The target was a bacterial 2'-5' RNA ligase: MSMSYALVHYPNINTENINQIRHKYDPQVDLIKPHITLVFPIVESINKNNLILHIDSILNKWKTFPICLKGLQKSWDEYMFLMVEEGKVDIVKLHNELYTGILAEYFRYNLPFVPHLTLGKFTKDTDKFLQVLEEAQHLDLNYRCFVDKVHLINIDDKQRSIIWSKEFVLRN

The starting design was a minibinder of 67 residues: SKIDEQIREVIEQIREAMRNGDDDDELRDLLYELIELLKESDGDDPILQKAAKKAIREAVDYLYENS

Modelled complex:
Amino acid sequence: MSMSYALVHYPNINTENINQIRHKYDPQVDLIKPHITLVFPIVESINKNNLILHIDSILNKWKTFPICLKGLQKSWDEYMFLMVEEGKVDIVKLHNELYTGILAEYFRYNLPFVPHLTLGKFTKDTDKFLQVLEEAQHLDLNYRCFVDKVHLINIDDKQRSIIWSKEFVLRN
Amino acid sequence: SKIDEQIREVIEQIREAMRNGDDDDELRDLLYELIELLKESDGDDPILQKAAKKAIREAVDYLYENS
Repeated sequence: MSMSYALVHYPNINTENINQIRHKYDPQVDLIKPHITLVFPIVESINKNNLILHIDSILNKWKTFPICLKGLQKSWDEYMFLMVEEGKVDIVKLHNELYTGILAEYFRYNLPFVPHLTLGKFTKDTDKFLQVLEEAQHLDLNYRCFVDKVHLINIDDKQRSIIWSKEFVLRN
Repeated sequence: SKIDEQIREVIEQIREAMRNGDDDDELRDLLYELIELLKESDGDDPILQKAAKKAIREAVDYLYENS
């Protein structure tokens, strides 16, 4: 079976304008709503209960924290991101703490983690990138919210659907 | 071994698919083929094991926007 686990935060914001762009340019628009990835998909075999226990042990140390989603950036010559400005340091710290224990082997030391929300994919198409940049700039994407919950999701990569999820609530 | 040669071939197919911007579904199929081959492998070539794990991580980064 082609199954993976990922850990994401769903910003509690009005996503109408973000989804205007995502419907045109994000191939994952129907799989998952706007999100910030904390742990990227684990496609290798992993014990679900041990993963849940690991995530619980990390998150028990964390209180809710504020973030600001603002600023547009191209990545890999393939993606347009809405960046995390305020709260970036906290998200990076949480990401790094999650990639310990049973997740330590999946940490990418040679690839800096840059917290973001994906707006679209352009596959090295400069004209498409410029179109999305112009559209996103006109929408003036600027949001404030709290990271108060994260979700462990199980993705069926053959069907391209989320088949199971578990919510983890951070302390106040 | 025969499994090891298959692993090398799939690693190269993954790299080529990312370079060419091949369909994401095809890249996912290659990724899960590599996962299954690693389960069948004796794991006695640590250089190949490291190369396979690197290819898996690179494909995941590419497919799931880790930058």

In the starting complex, the binder's second and third helices covered a nonpolar patch at target Pro41 and Val43. Binder Leu31, Tyr32, Ile35 and Val60 gathered around the valine, while Val60 and Tyr64 met the proline. Salt bridges joined binder Asp24, Arg57 and Asp61 to target Lys121, Glu44 and Arg108, respectively. All structures and binding effects described here were computed, and experiments might show something different.

## Variant 1: R28Y, R57M, L63Q, Y64L

Together, R28Y, R57M, L63Q and Y64L were expected to reduce affinity sharply. Methionine could not preserve the salt bridge from binder Arg57 to target Glu44, nor leucine the hydrogen bond from binder Tyr64 to target Asp157. Removing the charge of binder Arg28 from beside target Arg160 evidently did not compensate. No reliable pose emerged, and the loss could not be traced to one change.

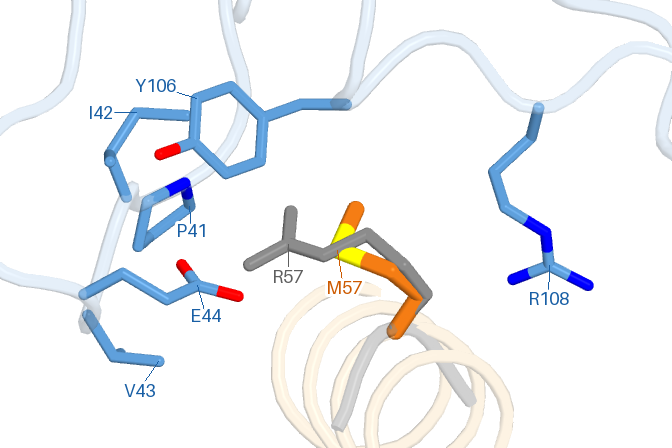
R57M overlaid on the earlier pose near target Glu44, Tyr106 and Arg108, with the old side chain gray, the new one orange and target residues blue. Only one of the repeated predictions is pictured each time, with dashes for its possible hydrogen bonds; a bond that most other predictions lack is treated as absent in the text.

## Variant 2: Y62D

With Y62D, the modelled interaction got weaker. Binder Tyr62, in the third helix, had rested against target Glu78. Aspartate kept the backbone hydrogen bond to target Tyr79 but replaced that packing with two neighbouring negative charges, which probably outweighed the contacts gained elsewhere.

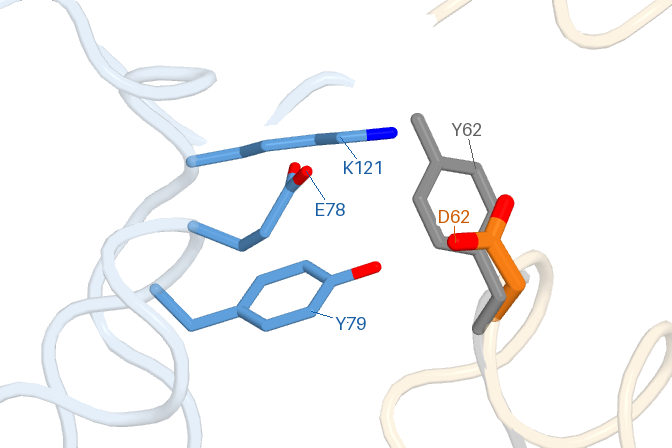
Y62D beside target Glu78, Tyr79 and Lys121.

## Variant 3: M18S, D24Q, I56E, S67A

Predicted affinity fell steeply with M18S, D24Q, I56E and S67A. Binder Asp24 lost the charge that had paired with target Lys121, and position 56 acquired a carboxylate where it had grazed target Val43 and Glu44. Either could have hurt, but the variant's placement was too uncertain to tell.

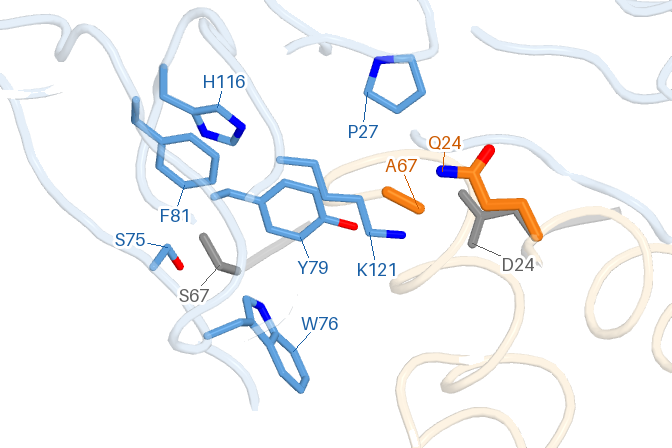
S67A and D24Q overlaid on the earlier pose, with target Trp76, His116 and Lys121.

## Variant 4: S67I

The single change S67I was expected to reduce affinity. The binder's terminal serine had no steady partner. Isoleucine made a backbone hydrogen bond to target Trp76 but found no packing for its branched, nonpolar side chain. Meanwhile, binder Tyr32 lost its hydrogen bond to the backbone of target Met3, possibly making this a poor trade.

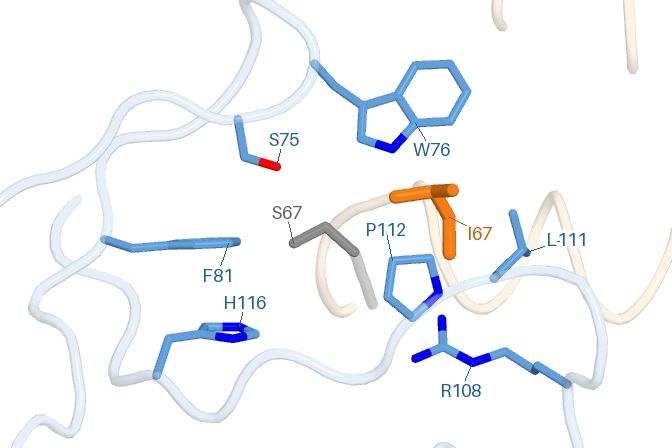
S67I near target Trp76, Phe81 and His116.

## Variant 5: L31F, Y32S, I35M, Y62M

Combining L31F, Y32S, I35M and Y62M made the modelled interaction much weaker. The first three changes reshaped the helical face that covered target Val43, and serine was probably too short to replace binder Tyr32 against target Ser2 and Asp157. The new contacts could not be established.

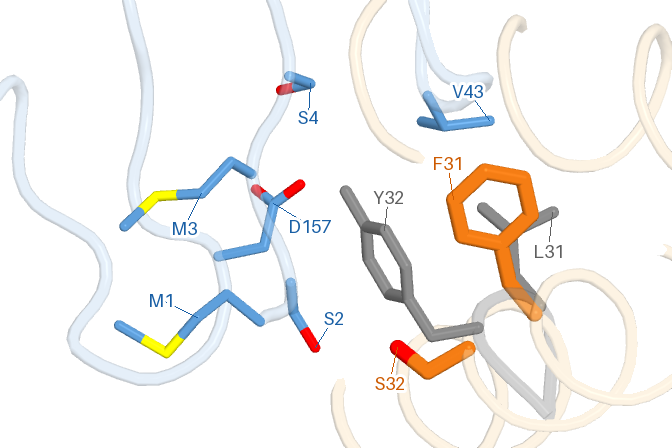
Y32S and L31F superimposed on the earlier pose, with target Ser2, Val43 and Asp157.

## Variant 6: N66D

N66D alone brought a large drop in predicted affinity. Asn66, in the binder's tail, had made no lasting contact, and the variant had no dependable pose, so contacts did not explain the result. Because the two side chains are similar in size, the added negative charge was a plausible suspect.

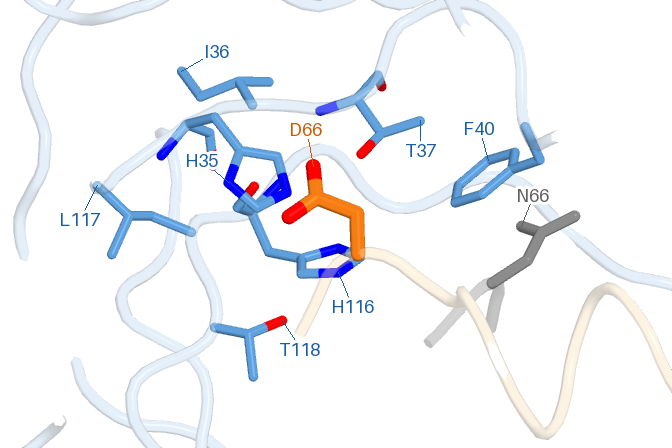
N66D overlaid on the earlier pose near target His35, Phe40 and His116.

## Variant 7: G21N, R57A, L63V, N66T

The set G21N, R57A, L63V and N66T was expected to reduce affinity greatly. Of the binder residues replaced, only Arg57 had been firmly engaged, pairing with target Glu44 and lying against Tyr106 and Arg108. Its truncation was the likeliest cause, although no credible complex was available to support this.

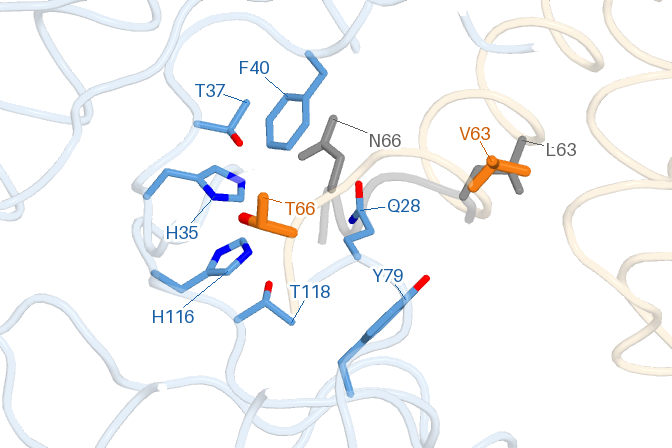
N66T and L63V placed on the earlier pose, with target Gln28, Phe40 and Tyr79.

## Variant 8: L31Y, Y32N, I35L, R57L

The modelled interaction got far weaker with L31Y, Y32N, I35L and R57L. These changes altered the cluster around target Val43 and removed the charge facing target Glu44. With both features disturbed and the binder's position unresolved, their effects could not be separated.

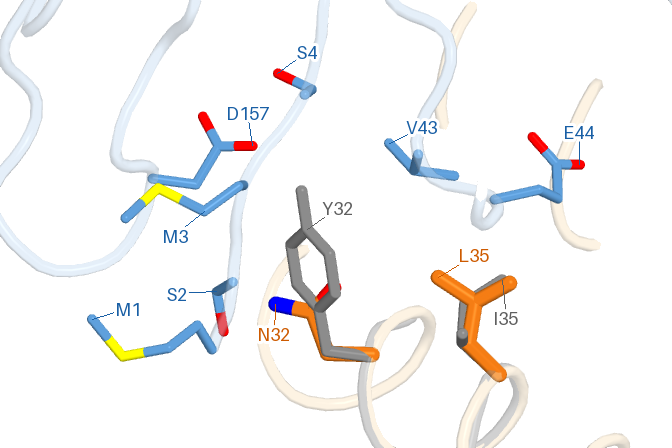
Y32N and I35L overlaid on the earlier pose, with target Val43, Glu44 and Asp157.

## Variant 9: I35A

On its own, I35A was expected to reduce affinity severely. Binder Ile35 had reached from the second helix to target Val43, and with alanine no convincing pose remained. A methyl group probably left the valine poorly covered, suggesting that this modest hydrophobic contact helped seat the helix.

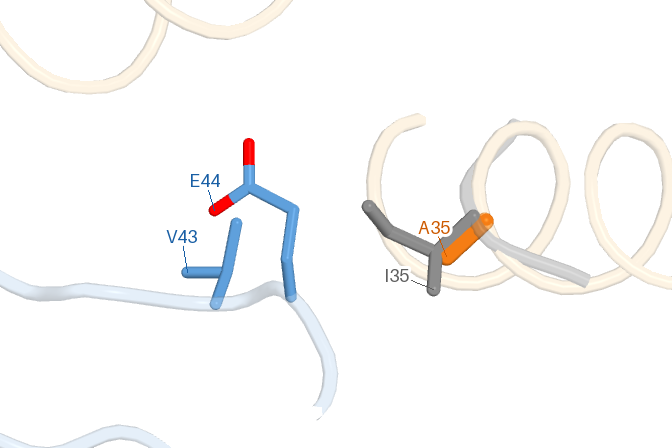
I35A superimposed on the earlier pose beside target Val43 and Glu44.

## Variant 10: N66F

N66F weakened the modelled interaction. Unlike the unengaged asparagine, the ring lay against target Phe40 and Arg108, and binder Glu65 gained a hydrogen bond to target Thr118. These gains left the decline unexplained, a reminder that added contacts need not improve a design.

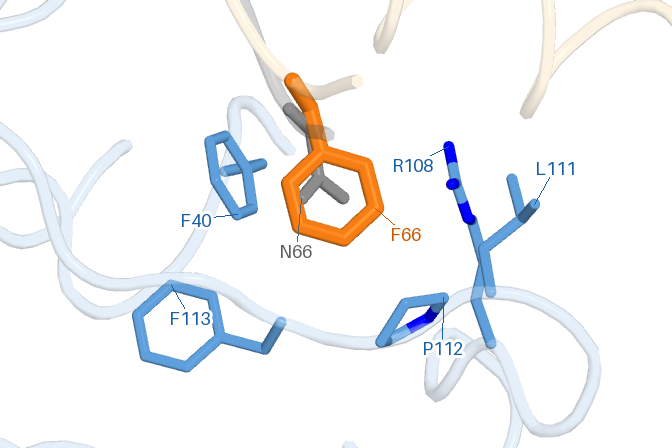
N66F near target Phe40, Arg108 and Leu111.

## Variant 11: K53P, D61Y, Y62D, E65D

A large loss of affinity was predicted for K53P, D61Y, Y62D and E65D. Proline may have distorted the binder's third helix, D61Y removed the salt bridge to target Arg108, and Y62D had already been unfavorable alone. The pose was too doubtful to show which mattered most.

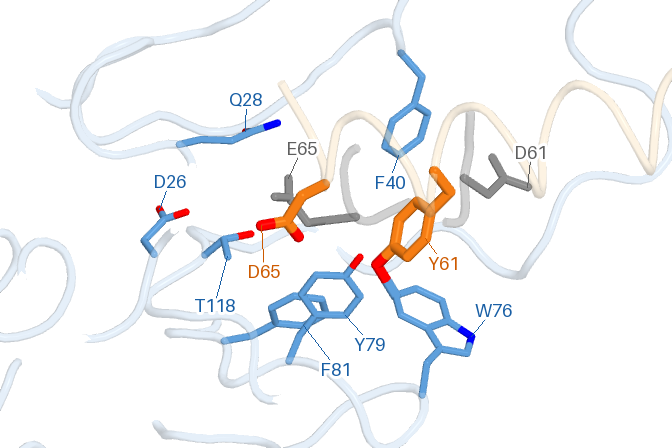
E65D and D61Y with target Phe40, Trp76 and Tyr79.

## Variant 12: K53R, V60L, Y64Q, N66Y

With K53R, V60L, Y64Q and N66Y, the modelled interaction became much weaker. Binder Val60 and Tyr64 had both touched target Pro41, so lengthening one and removing the other's ring may have spoiled that fit. No trustworthy pose was obtained to check the idea.

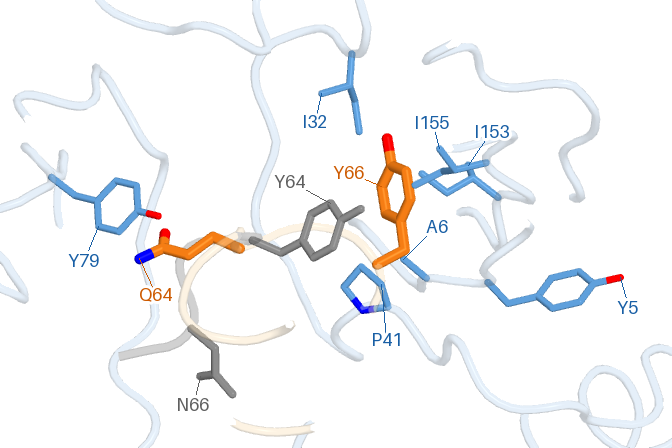
N66Y and Y64Q overlaid on the earlier pose, with target Pro41, Tyr79 and Ile155.

## Variant 13: Y64N

Y64N was expected to reduce affinity substantially. Binder Tyr64 had rested on target Pro41 and hydrogen-bonded to Asp157. Aromatic rings pack well against proline, and a short, polar asparagine could probably reproduce neither contact. The variant could not be placed with confidence.

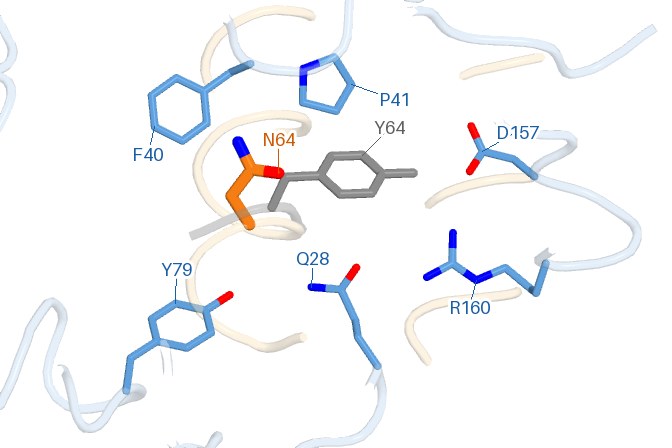
Y64N set on the earlier pose near target Pro41 and Asp157.

## Variant 14: L31W, Y32K, D61Y, Y62I

L31W, Y32K, D61Y and Y62I together left the modelled interaction far weaker. The binder gave up the rings that had met target Val43 and Glu78, along with the charge paired with Arg108, while tryptophan may have crowded the valine. Without a settled pose, these explanations remained tentative.

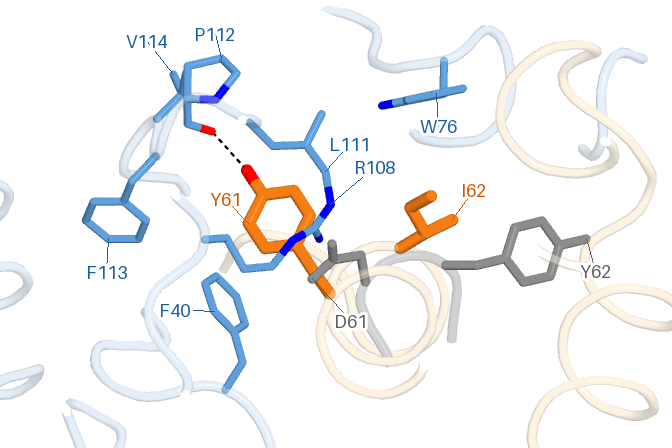
D61Y and Y62I with target Trp76, Arg108 and Leu111.

## Variant 15: R57L

Predicted affinity dropped sharply with R57L, and no reliable pose remained. This variant isolated a binder position previously changed only in combination. Leucine offered nonpolar surface but lacked arginine's reach and charge, suggesting that the salt bridge to target Glu44, the packing along target Tyr106, or both were important.

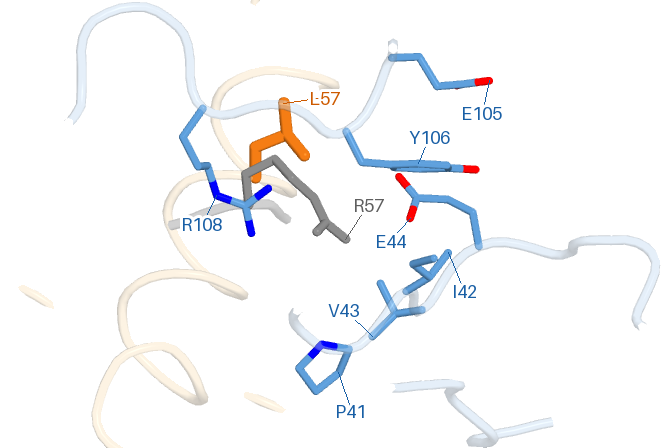
R57L overlaid on the earlier pose near target Glu44, Tyr106 and Arg108.

## Variant 16: S67F

S67F was expected to enhance affinity, and this variant replaced the starting design as the current lead. Where serine had found no steady partner, the ring entered a largely nonpolar pocket formed by target Ala6, Ile32, Thr37, Phe40, Pro41, Ile153 and Ile155. The new residue's backbone also hydrogen-bonded to target Thr37.

The pose shifted as well. Binder Ile56 now met target Glu44, while binder Asp24 lost its salt bridge, and binder Arg57 and Val60 drew away from target Arg108 and Pro41, respectively. Burying the ring apparently repaid those losses. Isoleucine had not occupied this pocket, so size and aromatic shape probably mattered beyond hydrophobicity alone.

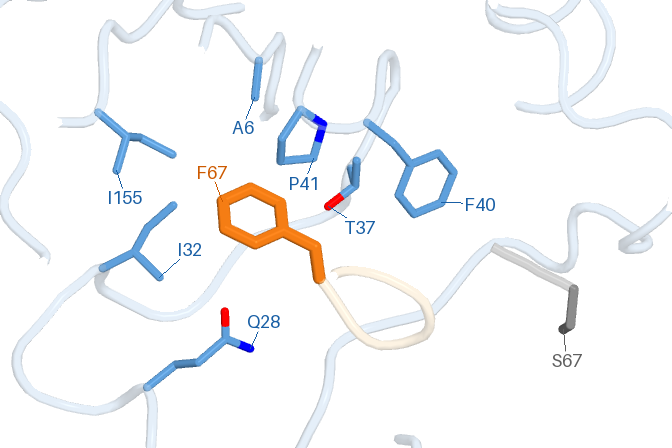
S67F, with the old binder laid onto the new pose, among target Ala6, Ile32, Thr37, Phe40 and Ile155.

## Variant 17: G21S, Y64F, E65A, N66G

Adding G21S, Y64F, E65A and N66G made the modelled interaction stronger, and all four were carried forward with S67F in the current lead. Binder Phe64 kept a ring on target Pro41 despite losing the hydrogen bond to Asp157. Binder Ala65 settled against target Trp76, which glutamate had only brushed. Binder Gly66 gave up packing with target Tyr79 but retained the backbone hydrogen bond to Thr118, while binder Ser21 made no steady contact.

Elsewhere, the salt bridge to target Lys121 returned, binder Asp61 left target Leu111, and binder Phe67 exchanged target Ile153 for Gln28 and His35. A smaller, more flexible tail may have seated the terminal ring better, but no single change could be credited.

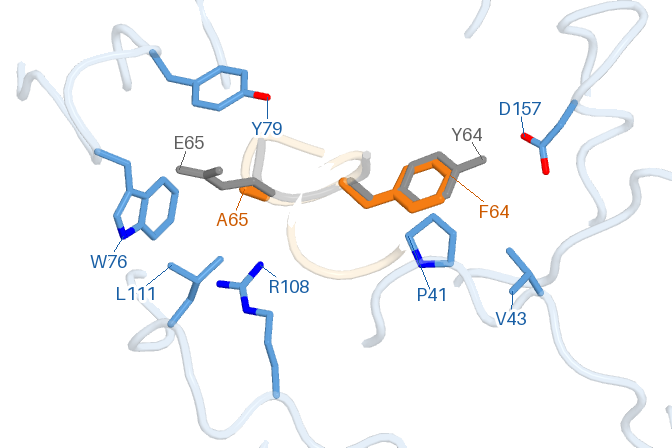
Y64F and E65A with target Pro41, Trp76 and Asp157.

## Variant 18: E5D

E5D left predicted affinity essentially unchanged and was not kept. Position 5 lay in the binder's first helix, where neither acidic side chain engaged the target, consistent with a neutral result.

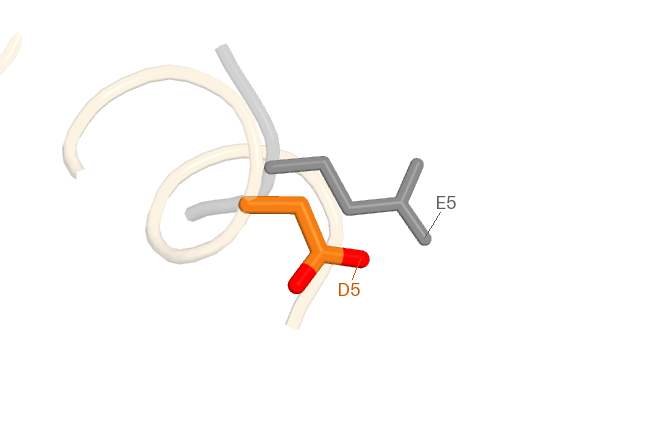
E5D, with no target residue close enough to be drawn.

## Variant 19: G66S

G66S made the modelled interaction much weaker than that of the current lead. Serine kept the backbone hydrogen bond to target Thr118 and added packing there and on Tyr79. Binder Phe67 traded target Gln28 for Val8 and Ile153, and binder Ile56 lost touch with target Glu44. These small rearrangements did not readily explain so large a decline. Glycine may have allowed a backbone conformation that serine made costly.

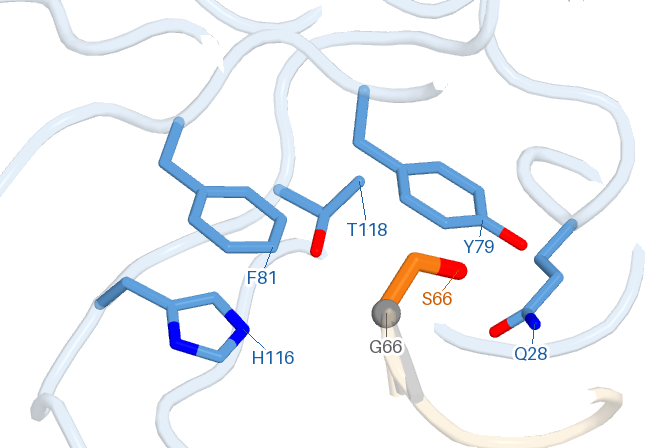
G66S near target Tyr79, His116 and Thr118.

## The resulting design

The best design overall was variant 17, which carried G21S, Y64F, E65A, N66G and S67F. Its interface was confidently modelled, and it was predicted to bind far more strongly than the starting design.

Its sequence was: SKIDEQIREVIEQIREAMRNSDDDDELRDLLYELIELLKESDGDDPILQKAAKKAIREAVDYLFAGF

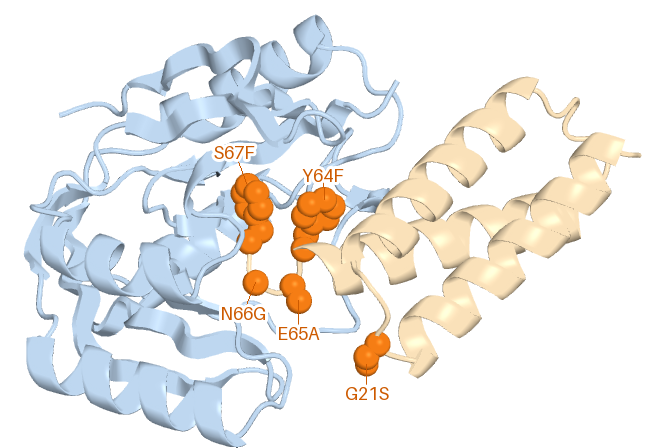
The whole final complex, with the target pale blue, the binder pale orange and side chains that differ from the start shown as orange spheres.

## What the target favored

The predictions favored a terminal phenylalanine at binder position 67, lodged among target Ala6, Ile32, Phe40, Pro41 and Ile155, with its backbone hydrogen-bonded to target Thr37 and His116. It fared best following small binder residues: alanine at 65 against target Trp76, and glycine at 66 bonded to target Thr118.

Along the helices, the predictions favored an aromatic ring at binder position 64 over target Pro41, with the hydroxyl apparently dispensable. Binder Leu31, Tyr32, Ile35 and Val60 supplied nonpolar cover for target Val43, although only Ile35 was tested alone. Long, positively charged binder Arg57 suited target Glu44. Binder Asp24 and Asp61 remained beside target Lys121 and Arg108, but their contributions were never isolated.

The changes predicted to be worth avoiding were alanine at binder position 35, leucine at 57, asparagine at 64, isoleucine at 67 and aspartate at 62, beside target Glu78. At position 66, aspartate and phenylalanine did worse than asparagine in the starting design, and even serine did far worse than glycine once the terminal ring occupied its pocket.